# Fitting a nanobody to a DUF4258 protein

How does a binder cover exposed aromatic rings without stranding the charges beside them? That is the problem posed by this bacterial DUF4258 domain-containing protein, whose site combines tyrosine-rich strands, a neighboring helix, and acidic and basic side chains. All structures and binding effects here are computed predictions, not experimental measurements.

Target: MKPIRLTKHARGYFERRGFTVDEVETAIRSETWQSAEKGRLECAREYEFGRDWNGCRYAWKKVNPIFVEEETEIVVITVYTFYY

Starting nanobody: EVQLVESGGGVVQPGGSLRLSCAASGSIFRIGMMAWYRQAPGKQRELVALIFGNGTTRSADSVKGRFTISRVNAKDTVYLQMNSLRPEDTALYYCYMTDVSDEGQFFYWGQGTLVTVSS

In silico complex, binder last:
């Protein structure tokens, strides 16, 4: 199984977007991959949240990595999060 | 910069219908999701319905079968069709949008449109 690496750009969003490396890796390992723009891939995984974030309470969080699959590794370019 | 403008609120009898609209204006990269929330006096803001960029929708249990969220791809507009309205649906309804791009992720709220269901 290929190792997963987050770019410096993706790592820069941990606090602002509220995702963890574990959540990103779990999504990539567990969810179906779909085509994204620029020849990239994506997947998404929903997590129970039930907390306040940025002044509002949300029941769910969806973590949506954008990545590429290279010969020896998976490289996460960025990660989007959706709260609802 | 993006602004969300809600419209379509008003006063309606129980059992009636309303259609809310939310128009997004400004420079939008890609809509990740849009949603309607509502807040009644003294209550916390709650999710009513959402639609993701891929068209997948979800609604709160309290409105399932009565409210339908939809989106027009050619316009940055989301709708909430509200049927079989009840007094407990009275609230300020807010539009919410997430805009996503390589450069970032941005979250926008509208100022709200009031829906009053009175008997």
């Amino acid at each position: 199984m290929k190792p997963i690496r987050l770019t410096k750009h993706a790592r820069g969003y941990f606090e602002r977007r509220g995702f963890t490396v574990d959540e990103v890796e779990t999504a990539i390992r567990s969810e179906t991959w779909q085509s994204a723009e620029k020849g990239r891939l994506e997947c998404a995984r929903e997590y129970e949240f039930g907390r306040d974030w940025n002044g509002c309470r949300y029941a769910w969080k969806k973590v949506n990595p954008i990545f590429v699959e290279e010969e020896t590794e998976i490289v996460v370019i960025t990660v989007y999060t959706f709260y609802y | 910069e993006v602004q969300l403008v809600e419209s379509g609120g008003g006063v309606v009898q129980p059992g009636g219908s309303l259609r809310l609209s939310c128009a997004a204006s400004g420079s939008i990269f890609r809509i990740g999701m849009m949603a309607w929330y509502r807040q009644a006096p003294g209550k916390q803001r709650e999710l009513v319905a959402l639609i993701f960029g891929n068209g997948t929708t979800r609604s709160a249990d309290s409105v399932k079968g009565r409210f339908t969220i939809s989106r027009v791809n050619a316009k940055d507009t989301v709708y909430l069709q509200m049927n079989s309205l009840r007094p407990e649906d009275t609230a300020l309804y807010y539009c919410y949008m997430t805009d996503v791009s390589d450069e970032g992720q941005f979250f926008y709220w509208g100022q709200g449109t009031l829906v009053t269901v009175s008997s």

Numbering runs sequentially along each chain, without an antibody scheme. Swaps are always in the binder, and each trial is compared with the parent sequence, the best design so far.

## Trial 1

In p.Phe52Leu/p.Tyr96Phe, CDR2's Phe52 starts against target Lys62 and Tyr84, while CDR3's Tyr96 grazes target Tyr58 and Tyr83. The variant scores below the parent sequence and has no reliable pose. Losing either a ring or a hydroxyl could be responsible.

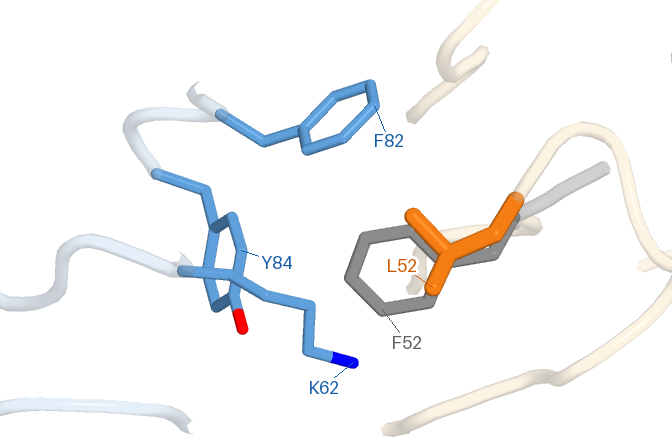
The p.Phe52Leu swap near target Lys62, Phe82 and Tyr84, with the old side chain gray, the new orange and target residues blue. Throughout, dashed lines are the polar contacts of just the one model drawn; a bond that most other predictions lack is treated as absent in the text.

## Trial 2

The same positions, with the same contacts, now receive p.Phe52Tyr/p.Tyr96Phe. Predicted affinity is far lower, and the pose is uncertain. Since both trials share Phe96, tyrosine appears to suit position 52 even less than leucine, perhaps because its hydroxyl is hard to accommodate.

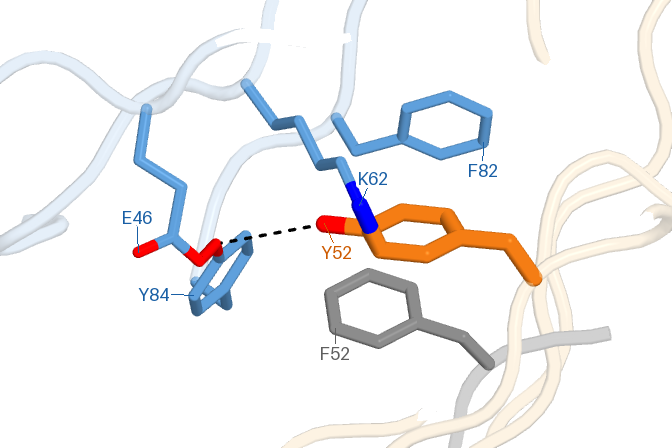
The p.Phe52Tyr swap near target Glu46, Lys62, Phe82 and Tyr84.

## Trial 3

In CDR2, p.Leu50Trp/p.Arg58Thr replaces a leucine resting on target Tyr84 and an arginine salt-bridged to target Glu46. The pair is computed to be unfavorable. With no dependable pose, crowding and lost charge pairing both remain possible explanations.

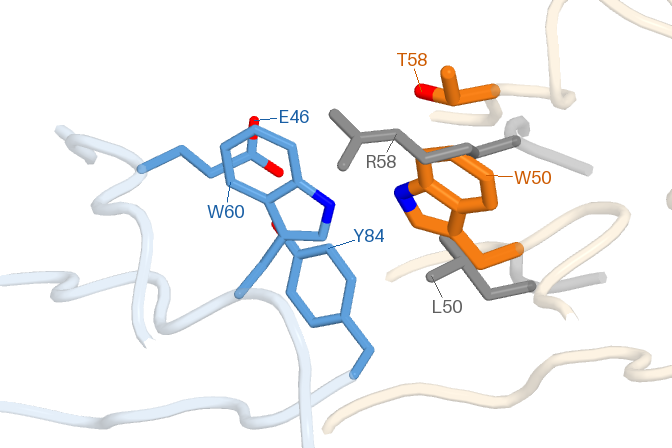
The p.Leu50Trp/p.Arg58Thr swaps near target Glu46, Trp60 and Tyr84.

## Trial 4

Next, p.Leu50Phe/p.Phe107Lys changes that leucine and a CDR3 ring that brushes target Trp53 and Thr81. This scores far below the parent sequence. The complex cannot be placed confidently, so contacts offer no explanation.

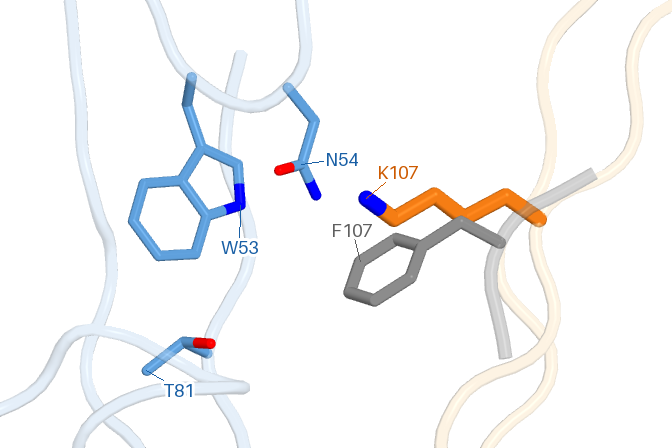
The p.Phe107Lys swap near target Trp53, Asn54 and Thr81.

## Trial 5

With p.Arg58Tyr/p.Gly104Tyr, tyrosines replace the partner of target Glu46 and a CDR3 glycine skirting target Tyr13 and Arg17. Predicted affinity is essentially unchanged, and the parent sequence stays. Binder Tyr58 finds no lasting partner, Tyr104 only grazes target Arg17, and binder Glu103 gains a backbone hydrogen bond with that arginine. The salt bridge may be dispensable, or its loss offset.

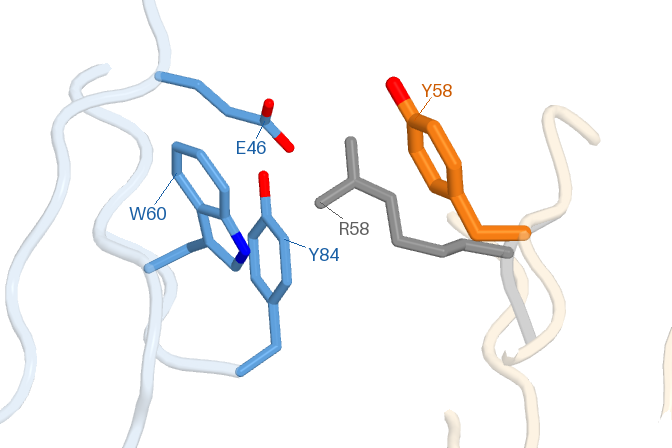
The p.Arg58Tyr swap near target Glu46, Trp60 and Tyr84.

## Trial 6

The pair p.Leu50Met/p.Arg58Tyr again alters the contacts with target Tyr84 and Glu46. Predicted affinity is lower, and no clear pose emerges. Because binder Tyr58 was tolerated in trial 5, suspicion falls on the flexible methionine, although the accompanying swaps differ.

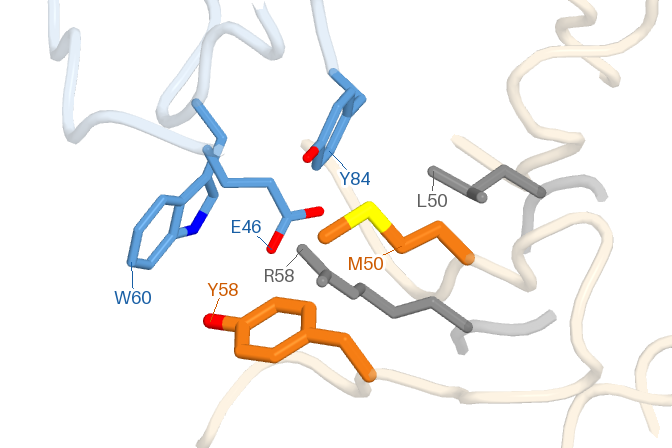
The p.Leu50Met/p.Arg58Tyr swaps near target Glu46, Trp60 and Tyr84.

## Trial 7

In CDR3, p.Val100Leu/p.Glu103Gln changes a valine lying against target Tyr80 and Phe82 and a glutamate with a backbone hydrogen bond to target Tyr13. The variant scores above the parent sequence and replaces it. Leu100 contacts target Tyr80, Gln103 makes a backbone hydrogen bond with target Arg16, and binder Asp102 loses its salt bridge to target Lys38. Leucine's longer reach may help, but the contacts do not clearly explain the gain.

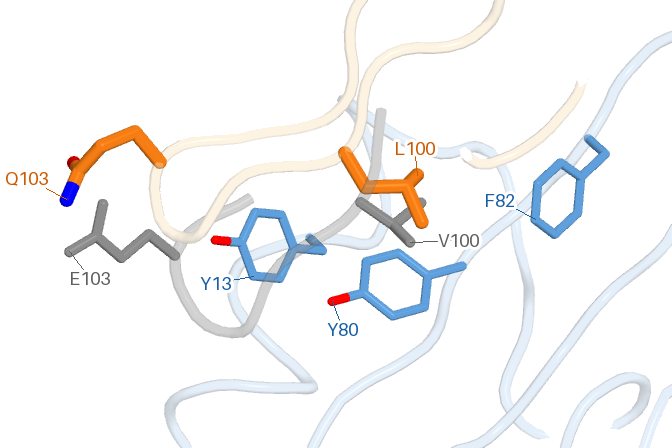
The p.Val100Leu/p.Glu103Gln swaps near target Tyr13, Tyr80 and Phe82.

## Trial 8

Before p.Met33Phe/p.Asp102Thr, CDR1's Met33 touches target Phe82 and Tyr84, and CDR3's Asp102 has a backbone hydrogen bond to target Tyr13. The change is computed to be unfavorable. Phe33 keeps both partners, but Thr102 merely brushes target His9. Binder Phe52 loses target Phe82, and binder Tyr96 loses target Tyr58 and Tyr83, suggesting that the rigid new ring may displace its neighbors.

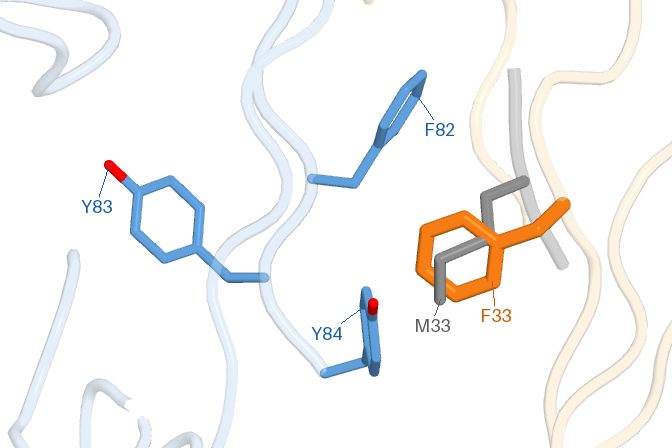
The p.Met33Phe swap near target Phe82, Tyr83 and Tyr84.

## Trial 9

The swaps p.Phe52Trp/p.Phe107Asp replace one ring touching target Lys62, Phe82 and Tyr84 and another touching target Tyr83. Predicted affinity is far higher, and both are carried forward.

Trp52 retains all those partners, plausibly covering them better with its broad indole, while Asp107 makes no persistent contact. Binder Tyr37, in the framework, takes over from Tyr96, meeting target Tyr58 and hydrogen-bonding to the Tyr83 backbone. Binder Leu47 gains target Tyr84, while Met33 loses target Phe82. Either swap could drive this rearrangement.

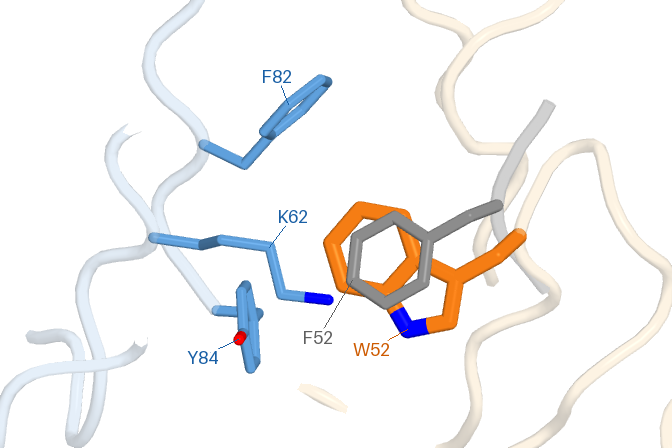
The p.Phe52Trp swap near target Lys62, Phe82 and Tyr84.

## Trial 10

In p.Arg30Gln/p.Asp107Ser, CDR1's Arg30 starts salt-bridged to target Glu37, and Asp107 has no regular partner. The result scores below the parent sequence. Gln30 hardly reaches Glu37, Ser107 remains unengaged, and the new contacts of binder Tyr37 and Leu47 disappear as Met33 and Tyr96 regain some of theirs. Both the lost charge pair and the framework shift may contribute.

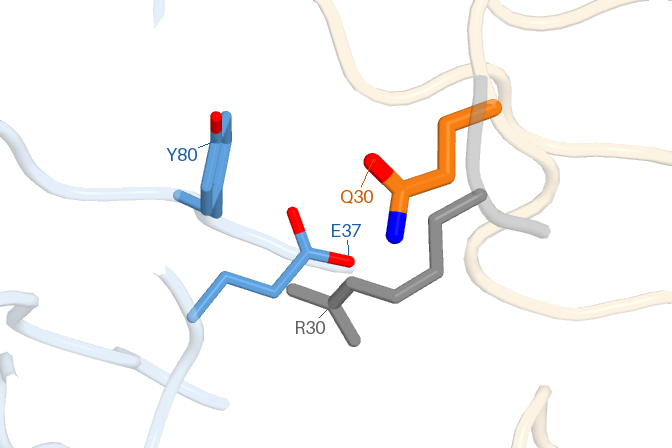
The p.Arg30Gln swap near target Glu37 and Tyr80.

## Trial 11

Two reversions, p.Leu100Val/p.Asp107Phe, replace the leucine now against target Tyr80 and Phe82 and the unpartnered aspartate. Together they are computed to be unfavorable. Val100 keeps both partners, and Phe107 meets target Trp53, Asn54, Tyr58 and Tyr83. Yet binder Tyr37 and Leu47 again lose contacts as Tyr96 returns. Asp107 may therefore favor the framework arrangement indirectly.

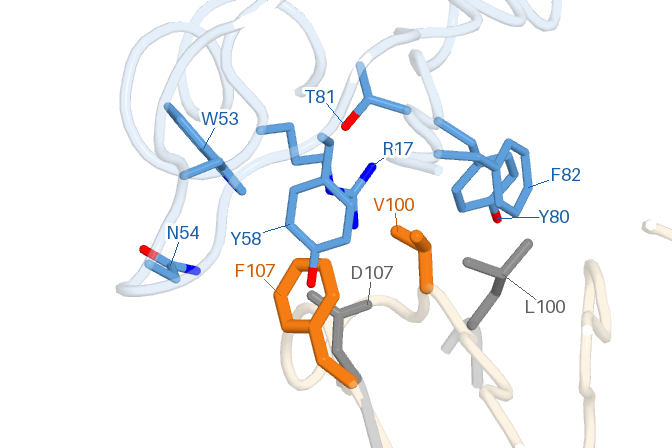
The p.Leu100Val/p.Asp107Phe swaps near target Trp53, Tyr58, Tyr80 and Phe82, with the old binder laid onto the new pose.

## Trial 12

The triple p.Arg58Lys/p.Gln103Glu/p.Gly104Tyr alters the partner of target Glu46, a glutamine grazing target His9 and Tyr13, and a glycine grazing target Tyr80. It scores level with the parent sequence, which is retained. Glu103 salt-bridges target Arg40, and Tyr104 lies against target His9 and Tyr13, but Lys58 trades the Glu46 bridge for contact with target Tyr84. Gains and losses may cancel.

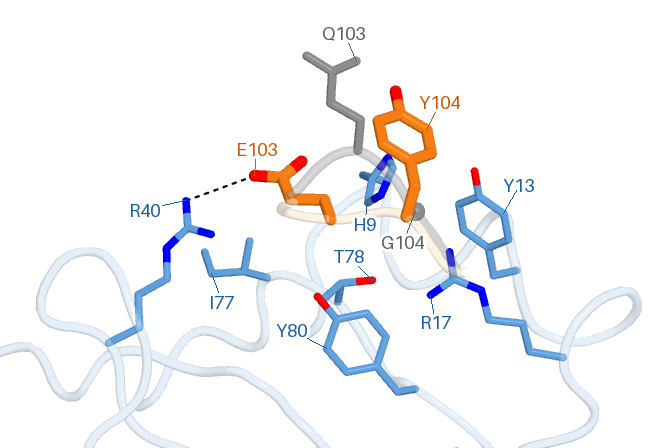
The p.Gln103Glu/p.Gly104Tyr swaps near target His9, Tyr13, Arg40, Ile77 and Thr78.

## Trial 13

In p.Leu100Val/p.Gln105Glu, the leucine starts on target Tyr80 and Phe82, while CDR3's Gln105 touches target Arg17 and Tyr80 and hydrogen-bonds to the Thr81 backbone. Predicted affinity is much lower. Local contacts survive, and Glu105 adds a hydrogen bond to Thr81, but binder Arg30 loses target Glu37 and binder Tyr37 loses target Tyr58. Partly burying a carboxylate may be costly, compounded by the smaller valine.

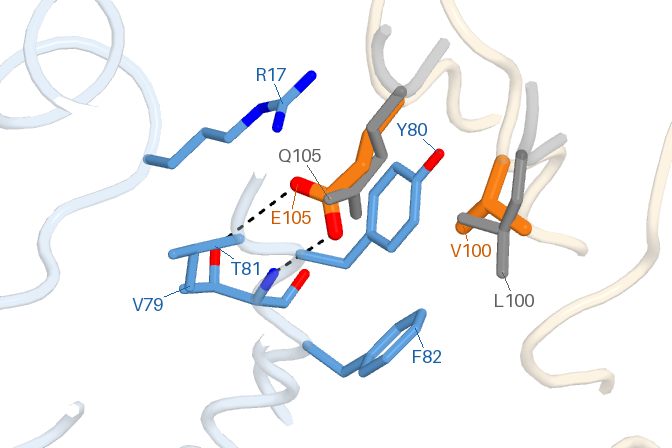
The p.Leu100Val/p.Gln105Glu swaps near target Arg17, Tyr80, Thr81 and Phe82.

## Trial 14

With p.Leu50Lys/p.Arg58Leu/p.Leu100Arg, charges replace the leucines touching target Tyr84, Tyr80 and Phe82, and leucine replaces the partner of target Glu46. The combination is computed to be strongly unfavorable, with no trustworthy pose. Stripping water from charges at nonpolar contacts is a plausible cost.

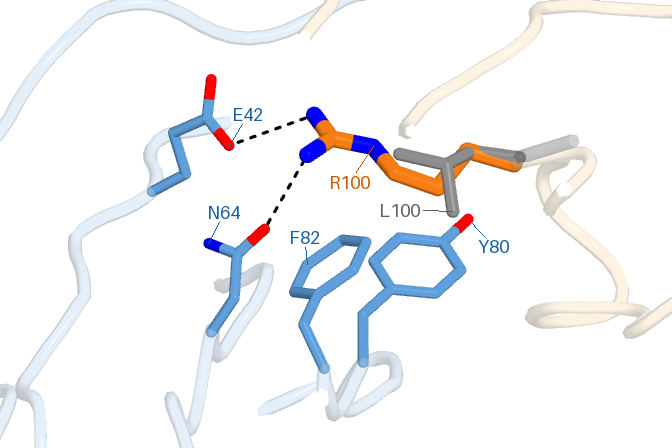
The p.Leu100Arg swap near target Glu42, Asn64, Tyr80 and Phe82.

## Trial 15

In CDR3, p.Thr98Val/p.Gln103Glu/p.Gly104Tyr changes a threonine against target Phe82, plus the glutamine and glycine lightly touching target His9, Tyr13 and Tyr80. This scores above the parent sequence, and all three swaps are kept.

Val98 stays on Phe82, offering a methyl in place of a hydroxyl, and binder Met33 regains that ring. Glu103 takes over target Arg40 from binder Asp102, contacts target His9 and Ile77, and forms backbone hydrogen bonds with His9 and Thr78. Tyr104 covers target His9 and Tyr13. The advantage over trial 12 could come from Val98, from retaining binder Arg58, or both.

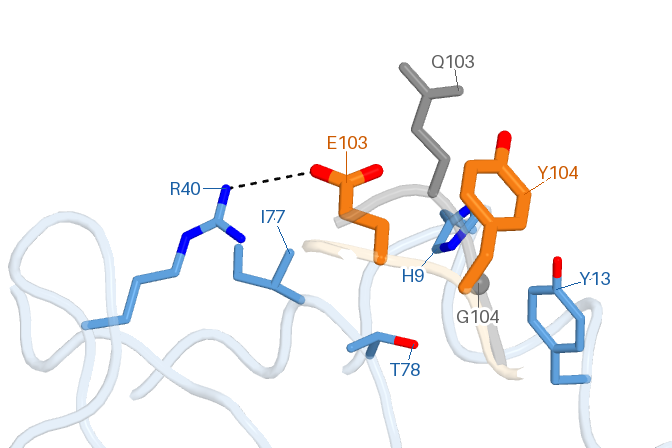
The p.Gln103Glu/p.Gly104Tyr swaps near target His9, Tyr13, Arg40, Ile77 and Thr78.

## Trial 16

The reversions p.Trp52Phe/p.Tyr104Gly shrink the residues covering target Lys62, Phe82 and Tyr84, and target His9 and Tyr13, respectively. Predicted affinity is far lower. Phe52 keeps the same partners, but Gly104 makes only glancing contacts, and binder Glu103 loses its bridge to target Arg40. Reduced aromatic coverage is a likely cause.

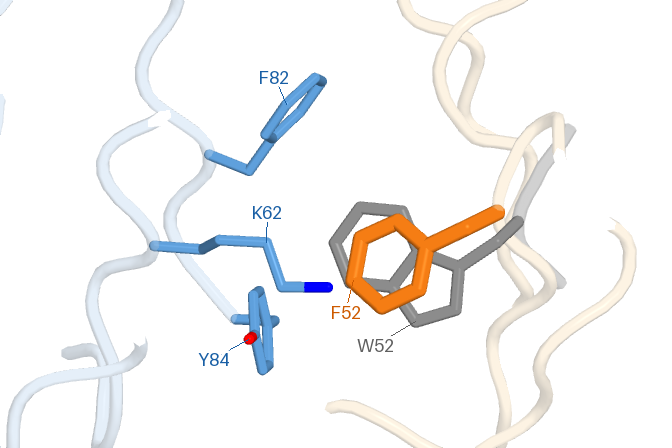
The p.Trp52Phe swap near target Lys62, Phe82 and Tyr84.

## Trial 17

In p.Arg58Lys/p.Tyr104Gly, the arginine starts paired with target Glu46 and the tyrosine against target His9 and Tyr13. The variant scores below the parent sequence. Lys58 leaves Glu46 for target Tyr84, and Gly104 only skims target Arg17 and Tyr80. Trial 16 shares the glycine and falls further, suggesting that Trp52 matters more than Arg58.

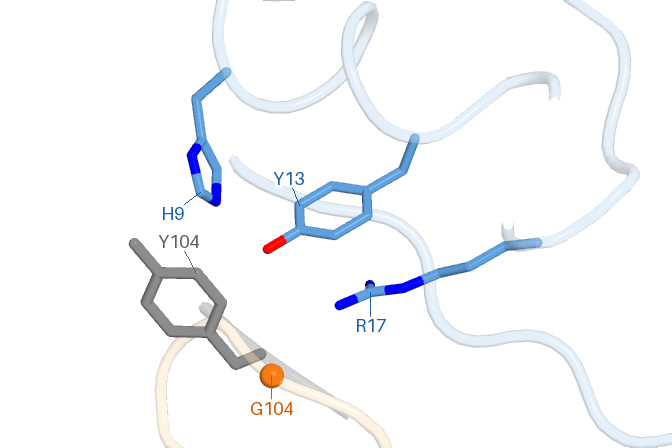
The p.Tyr104Gly swap near target His9, Tyr13 and Arg17.

## The resulting design

The best design comes from trial 15. It differs from the start by p.Phe52Trp/p.Thr98Val/p.Val100Leu/p.Gly104Tyr/p.Phe107Asp, with far higher predicted affinity and a confidently modelled interface.

Final sequence: EVQLVESGGGVVQPGGSLRLSCAASGSIFRIGMMAWYRQAPGKQRELVALIWGNGTTRSADSVKGRFTISRVNAKDTVYLQMNSLRPEDTALYYCYMVDLSDEYQFDYWGQGTLVTVSS

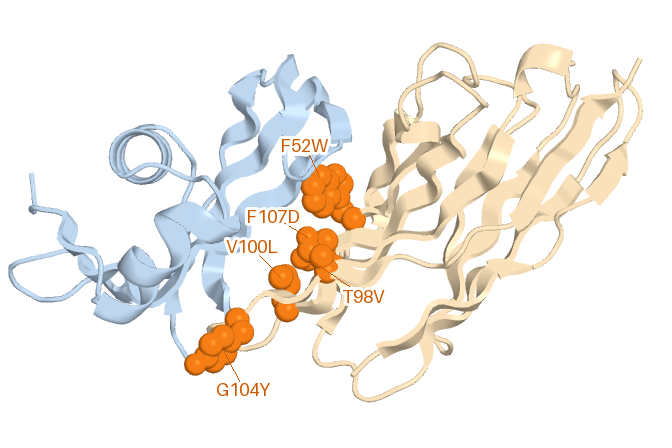
The final complex, with the target pale blue, the binder pale orange and side chains that differ from the start as orange spheres.

## What this target wants

The predictions favor nonpolar coverage of target Tyr80, Phe82 and Tyr84: a broad tryptophan at binder position 52, supported by Met33, Leu47, Leu50, Val98 and Leu100. Binder Tyr37 contacts target Tyr58 and the Tyr83 backbone, an arrangement seen alongside Asp107. Against the target helix, they favor an aromatic Tyr104, with neutral Gln105 bonding to the target Thr81 backbone.

Around this core, the favored design pairs binder Arg30, Arg58, Asp102 and Glu103 with target Glu37, Glu46, Lys38 and Arg40, respectively.

The predictions discourage replacing binder Leu50, using phenylalanine, leucine or tyrosine at 52, and placing charge at 100 or 105. Because swaps always come in groups, these individual preferences remain inferences.